# Tuning a nanobody against an actinomycete phosphotransferase

The target is a phosphotransferase from Actinomycetes, or possibly one domain of it.

Target sequence: MWHNDAATTWRIGPASAPLRYLKVARPPGAVLGGALDLAGEARRLRWIGDRLPVPEVLAVGPVPDGAGQWMLTAALPGTHAIAPAHRERPEQTVATLGTALRRFHDTLPVAECPWTWSPAEQAVDHPDHRVRELAATAPAVAPRDRVVCCGDACAPNVLLDAEGHLVGYVDLGDLGVGDRWADLAVALLSLGWNYGHGWDRTYLEAYGIDPDPERISFHQTLHQLT

The site is mostly helical. One stretch runs from the loop residue Asp128 through His129, Arg130, Glu133 and Leu134 to Thr137. The other includes Glu214, Ser217, Phe218, Thr221, Gln224 and Leu225.

The binder is a 119-residue nanobody with three binding loops, CDR1 to CDR3.

Starting sequence: QVKLQESGGGLVQPGGSLRLSCASSVPVSTLLKNGWYRQAPGKQRELVAGIYNTGYKIYADSVKGRFTISRDDAKNTVFLQMNSLTTEDTAVYYCNADDTDDELYTDYWGQGTQVTVSS

In silico complex, binder last:
Amino acid sequence: MWHNDAATTWRIGPASAPLRYLKVARPPGAVLGGALDLAGEARRLRWIGDRLPVPEVLAVGPVPDGAGQWMLTAALPGTHAIAPAHRERPEQTVATLGTALRRFHDTLPVAECPWTWSPAEQAVDHPDHRVRELAATAPAVAPRDRVVCCGDACAPNVLLDAEGHLVGYVDLGDLGVGDRWADLAVALLSLGWNYGHGWDRTYLEAYGIDPDPERISFHQTLHQLT
Amino acid sequence: QVKLQESGGGLVQPGGSLRLSCASSVPVSTLLKNGWYRQAPGKQRELVAGIYNTGYKIYADSVKGRFTISRDDAKNTVFLQMNSLTTEDTAVYYCNADDTDDELYTDYWGQGTQVTVSS
């Protein structure tokens, strides 16, 4: 949530066909968490490069006279997966989201990724004992489950064209090597928020994995506590 | 304010079983976490088992496979089934709950129930 309270995005170009987006992150006043790291997001987008359809970073820099950052990207076409047109065909949209996350996880090379993203490891030293107690029970990460995670696998972070096909991925500031079940758990929570109950099976079948209720429950519980 | 009442403690031989109960004054489904902790003489209080409002369960390594935590929403009660008890399980067992609406990290504790494993 805070990730949008600390940032403003402007469209640059014709209203019907924007050419660029400018994102500005300002230092939080008395906010939860820290300032957004747009330079870190730019490095991640550049690292992805042509492997997956992501916004091209045109420039990034500090906000003048302040402790903030800005990032300028080329616009991707399409609309967020939660736009009304996509909500009107939820079975197709949910299946496309599952396929899109599978492509993300299969395409990006773990061995070449310089970042890690593990909410469970971050939680080991959390100030709330309830979070530390949960983190201590984290399931082992099977070697086949170690992937480059997008870090926020929510439906609004996937762009679709008018026919409902994948256009690209956005909001990749937390990208890093981790457990695919951490991404999957967030994705499934997002389905409930945006499309209602009952879409988990459709998503997981499209992704191509058998459900693991223990891992899903662990990562969803951790996400809700943090 | 949440009130918790433990019952079911007692004396048991090694290898035996006990079932602890923790009755809650509020619906247990509204609590962030319900847990069982224990404290042996001269030792610090330690987590035994917990159940989060999502249904996810946690156990200390020393009791995993022997103890089972469960929740009965209709009875507003959390249970701890303790099997294959050893003398190392001897302690006062406390029920604990964390409130989902309390940003001050307020813990609620029962009075404790003695479990003694002795031949």

Residues are numbered sequentially along each chain, without an antibody numbering scheme. All structures and binding changes here are computed, and none has been confirmed by measurement. Each variant is built on and compared with the template, meaning the best design so far.

## 1. Y52I and I58V

In the binder's CDR2, Tyr52 hydrogen-bonds to the target backbone at Arg130 and Leu134 and rests against Leu134, Thr221 and Leu225. Binder Ile58 touches target Glu133 and Thr137. The prediction places this pair of mutations far below the template. No reliable complex emerges, so the cause is uncertain, though both smaller side chains may leave gaps.

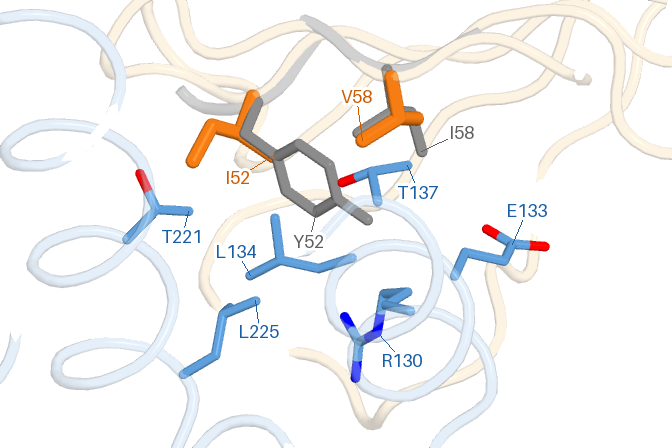
Y52I and I58V overlaid on the template's pose, with old side chains gray, new ones orange and target residues, including Glu133, Leu134 and Thr221, blue. Each close-up shows one of several predicted models, with close polar atoms joined by dashes; the text counts only contacts that most of the models share.

## 2. D98E and D107Y

In CDR3, Asp98 forms a salt bridge with target Arg130, and Asp107 hydrogen-bonds to target His129. This variant's predicted binding falls far short of the template's. Its placement is uncertain, and either the longer acid or the bulky tyrosine could be responsible.

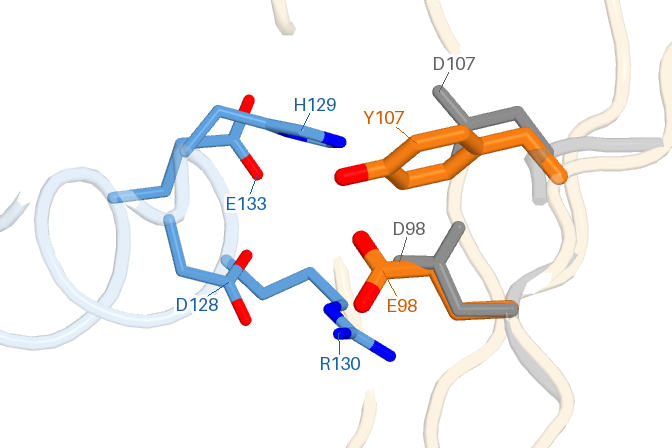
D98E and D107Y overlaid on the template's pose, near target His129 and Arg130.

## 3. L32S and Y59H

Leu32 in CDR1 touches target Leu225, while Tyr59 in CDR2 has no lasting contact. Introducing both mutations leaves predicted affinity about the same, and the template stays. Ser32 now lies against target Arg130 and hydrogen-bonds to it, which may offset the lost hydrophobic contact. His59 finds no steady partner.

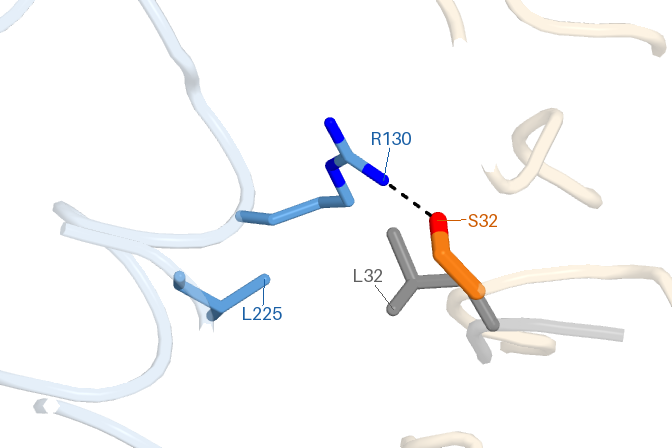
L32S with target Arg130 and Leu225.

## 4. Y56M

Tyr56 in CDR2 lies against target Leu134, Ser217 and Phe218. With Y56M, modelled binding deteriorates versus the template. Methionine keeps those neighbors and adds Thr221, so the contacts alone do not explain the loss. A rigid ring may suit this patch better than a flexible chain.

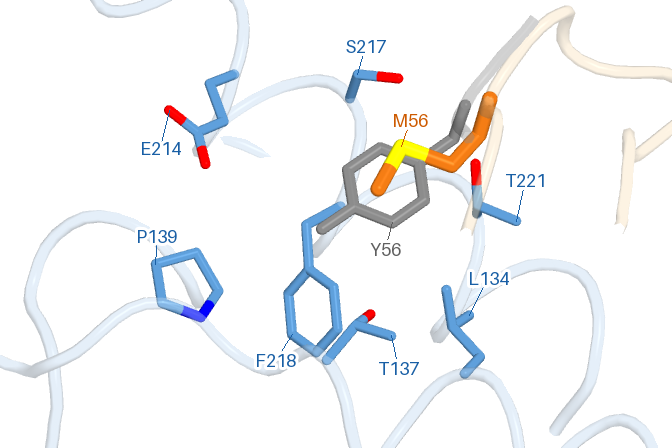
Y56M with target Leu134, Ser217, Phe218 and Thr221.

## 5. Y52V and D98E

Binder Tyr52 spans both stretches of the site, and Asp98 pairs with target Arg130. With valine and glutamate in their places, the binder is predicted to underperform the template by a wide margin. No dependable structure results. Valine probably lacks the ring's reach, but D98E has also appeared in an earlier poor variant.

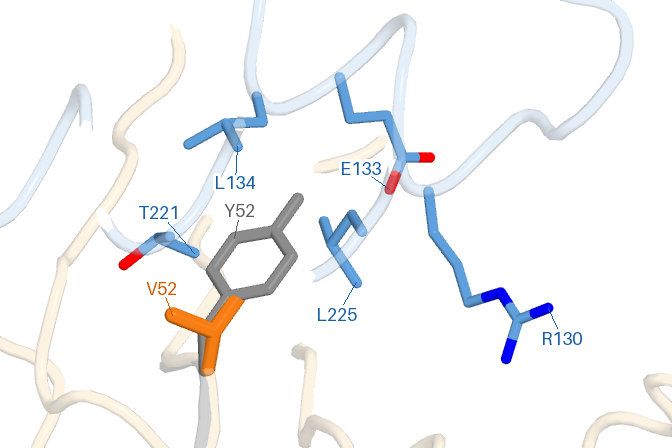
Y52V overlaid on the template's pose, near target Leu134, Thr221 and Leu225.

## 6. Y52F and D98V

These mutations remove the hydroxyl of binder Tyr52, a residue that bonds to the target backbone, and the charge that Asp98 offers target Arg130. The calculation puts the variant about level with the template, which is retained.

Phe52 still rests on target Leu134 and Thr221, while Val98 only grazes Arg130. Target Glu133 loses its links to binder Lys33, Tyr37 and Leu47. In exchange, binder Thr54 reaches target Ser217 and Gln220, and binder Tyr56 hydrogen-bonds to the backbone of target Thr137. The interface seems to shift, with gains balancing losses.

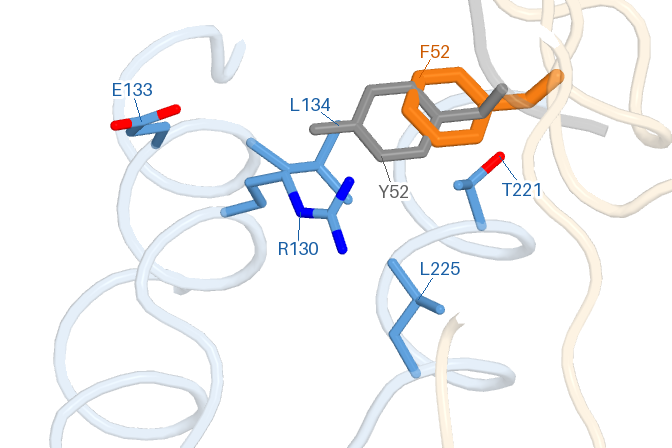
Y52F with target Arg130, Leu134 and Thr221.

## 7. Y52D and Y59L

Binder Tyr52 covers target Leu134 and Leu225, whereas Tyr59 has no regular partner. The variant's computed binding greatly underperforms the template's, and no trustworthy pose is found. Burying a short, charged aspartate beside leucines is the likelier problem.

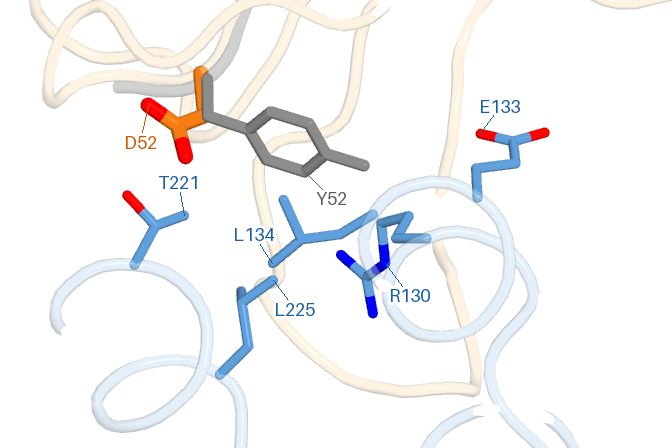
Y52D overlaid on the template's pose, near target Leu134 and Leu225.

## 8. Y52M

Here only binder Tyr52 changes, with its backbone hydrogen bonds and hydrophobic contacts. Introducing Y52M sharply lowers predicted affinity, leaving no convincing complex. Because this mutation stands alone, it suggests that hydrophobicity is not enough and that the ring's shape matters.

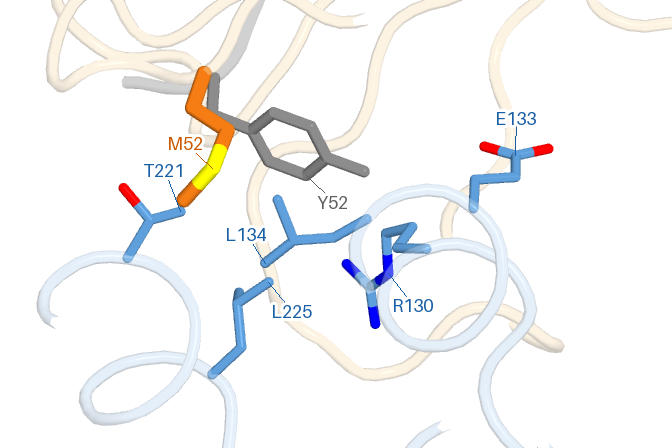
Y52M overlaid on the template's pose, near target Leu134, Thr221 and Leu225.

## 9. L32I and Y52V

Binder Leu32 and Tyr52 both touch target Leu225. With L32I and Y52V in place, the binder is expected to do far worse than the template. It cannot be positioned reliably. Every variant lacking a ring at position 52 has fared similarly, so this says little about L32I.

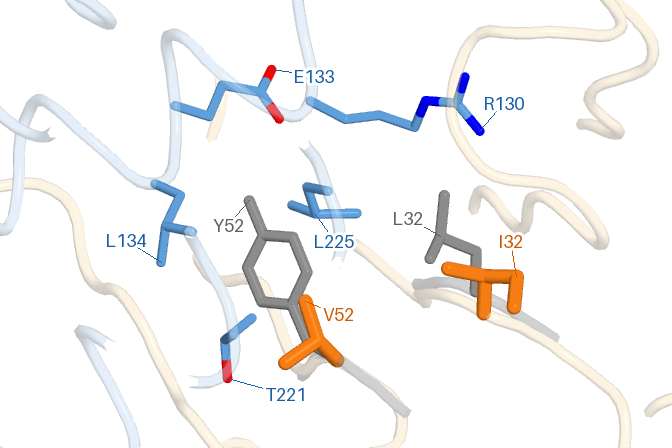
L32I and Y52V overlaid on the template's pose, near target Arg130, Leu134 and Leu225.

## 10. T30S and L32I

In CDR1, Thr30 has no persistent contact, and Leu32 leans on target Leu225. The prediction places this variant above the template, so both mutations are carried forward.

Ile32 keeps target Leu225 and adds Arg130, while Ser30 still has no steady contact. Elsewhere, binder Tyr105 now touches and hydrogen-bonds to target His129. Isoleucine's branching may fit better here, although neither mutation is tested alone.

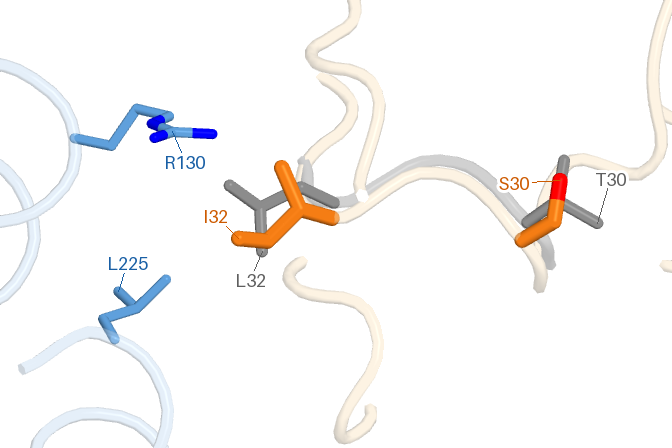
T30S and L32I with target Arg130 and Leu225.

## 11. I32W and I58E

Binder Ile32 contacts target Arg130 and Leu225, and Ile58 sits against target Glu133 and Thr137. This variant's predicted binding trails far behind the template's. Without a reliable pose, the reasons are guesses: tryptophan may be too large, or the new glutamate may repel target Glu133.

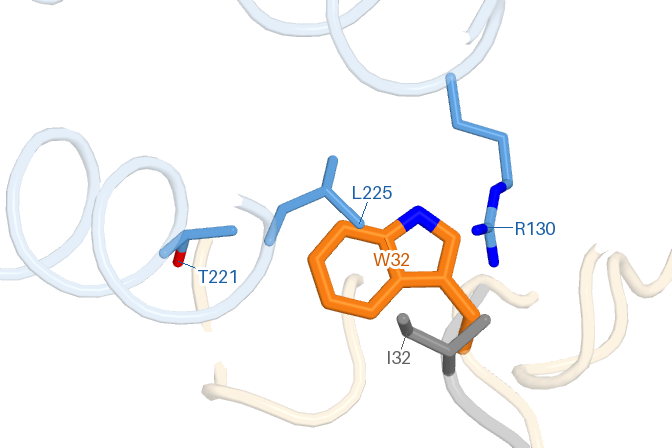
I32W with target Arg130, Thr221 and Leu225.

## 12. D98G

Binder Asp98 lies against target Arg130 and forms a salt bridge with it. Introducing D98G raises predicted affinity, and this variant becomes the template.

Gly98 hardly meets Arg130, but binder Asp107 takes over the salt bridge. Binder Tyr105 moves from target His129 and Arg130 to His126 and Pro127. Glycine may give CDR3 the room or flexibility to arrange itself better around the arginine.

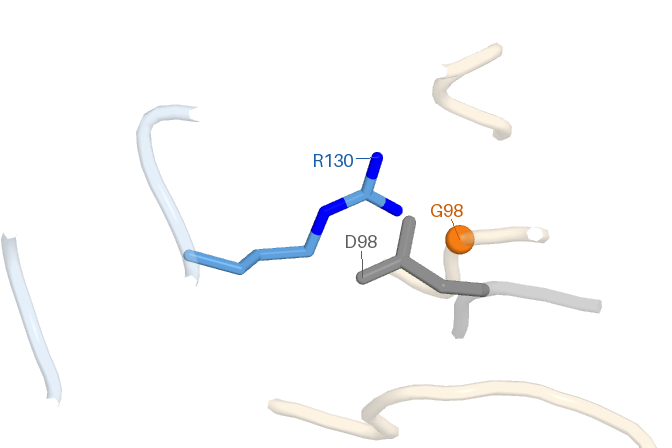
D98G with target Arg130.

## 13. Y52F and G98L

Binder Tyr52 bonds to the target backbone and touches Arg130, Leu134, Thr221 and Leu225, while Gly98 just brushes target Arg130. With Y52F and G98L, modelled binding deteriorates steeply versus the template, and no credible complex forms. Phe52 is tolerated alongside Val98 in variant 6, so crowding by leucine is plausible, though the hydroxyl could also matter more in this template.

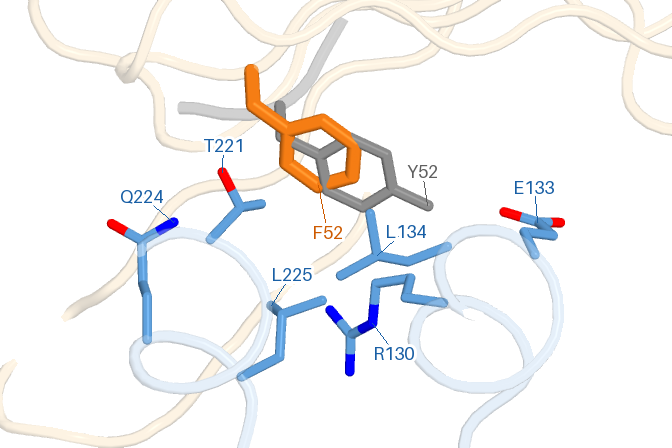
Y52F with target Arg130, Leu134, Thr221 and Leu225.

## 14. K33Q and Y105S

Lys33 in CDR1 touches target Arg130 and forms a salt bridge with Glu133. Tyr105 in CDR3 lies along target His126, Pro127 and Asp128. With K33Q and Y105S in place, the binder is predicted to outperform the template, and both are kept.

Gln33 stays against target Arg130 without the Glu133 salt bridge, and Ser105 hydrogen-bonds to target Asp128. Binder Tyr37 gains contact with target His129, and the backbone of binder Ala97 bonds to Arg130, which binder Ile32 no longer touches. The smaller side chains may let the loops settle around Arg130, but their contributions cannot be separated.

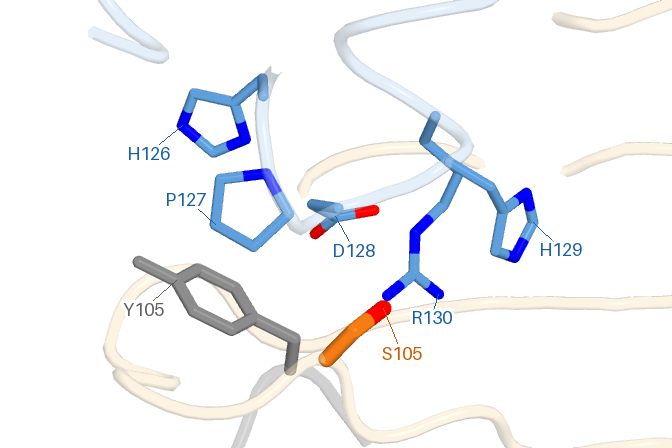
Y105S with target His126, Pro127, Asp128, His129 and Arg130.

## The resulting design

The best design is variant 14, carrying T30S, L32I, K33Q, D98G and Y105S. Its predicted binding is far better than the starting design's, and its interface is modelled with confidence.

Final sequence: QVKLQESGGGLVQPGGSLRLSCASSVPVSSLIQNGWYRQAPGKQRELVAGIYNTGYKIYADSVKGRFTISRDDAKNTVFLQMNSLTTEDTAVYYCNAGDTDDELSTDYWGQGTQVTVSS

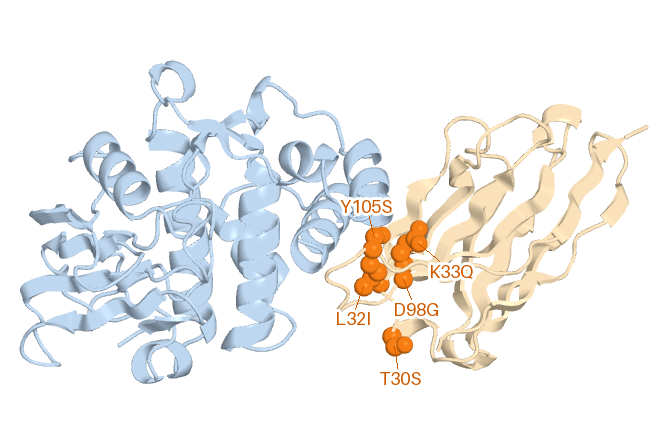
The final complex, with the target pale blue, the binder pale orange and side chains that differ from the start as orange spheres.

## What this target wants

The predictions favor aromatic rings at binder positions 52 and 56, covering the patch around target Leu134 and Thr221. Tyrosine is the safest choice at both, and at 52 it also bonds to the target backbone. Binder Thr54 bonds to target Thr221, while Ile58 and the framework residues Tyr37 and Leu47 meet target Glu133, though none of these is tested alone.

Around target Asp128, His129 and Arg130, the predictions favor small or polar binder residues: glycine at 98, aspartate at 107, and glutamine at 33 together with serine at 105. Isoleucine at 32 is favored in combination with serine at 30.

They argue against non-aromatic residues at 52 and methionine at 56. With less certainty, because these appear only in pairs, they also discourage tryptophan at 32, glutamate at 58, glutamate or leucine at 98, and tyrosine at 107.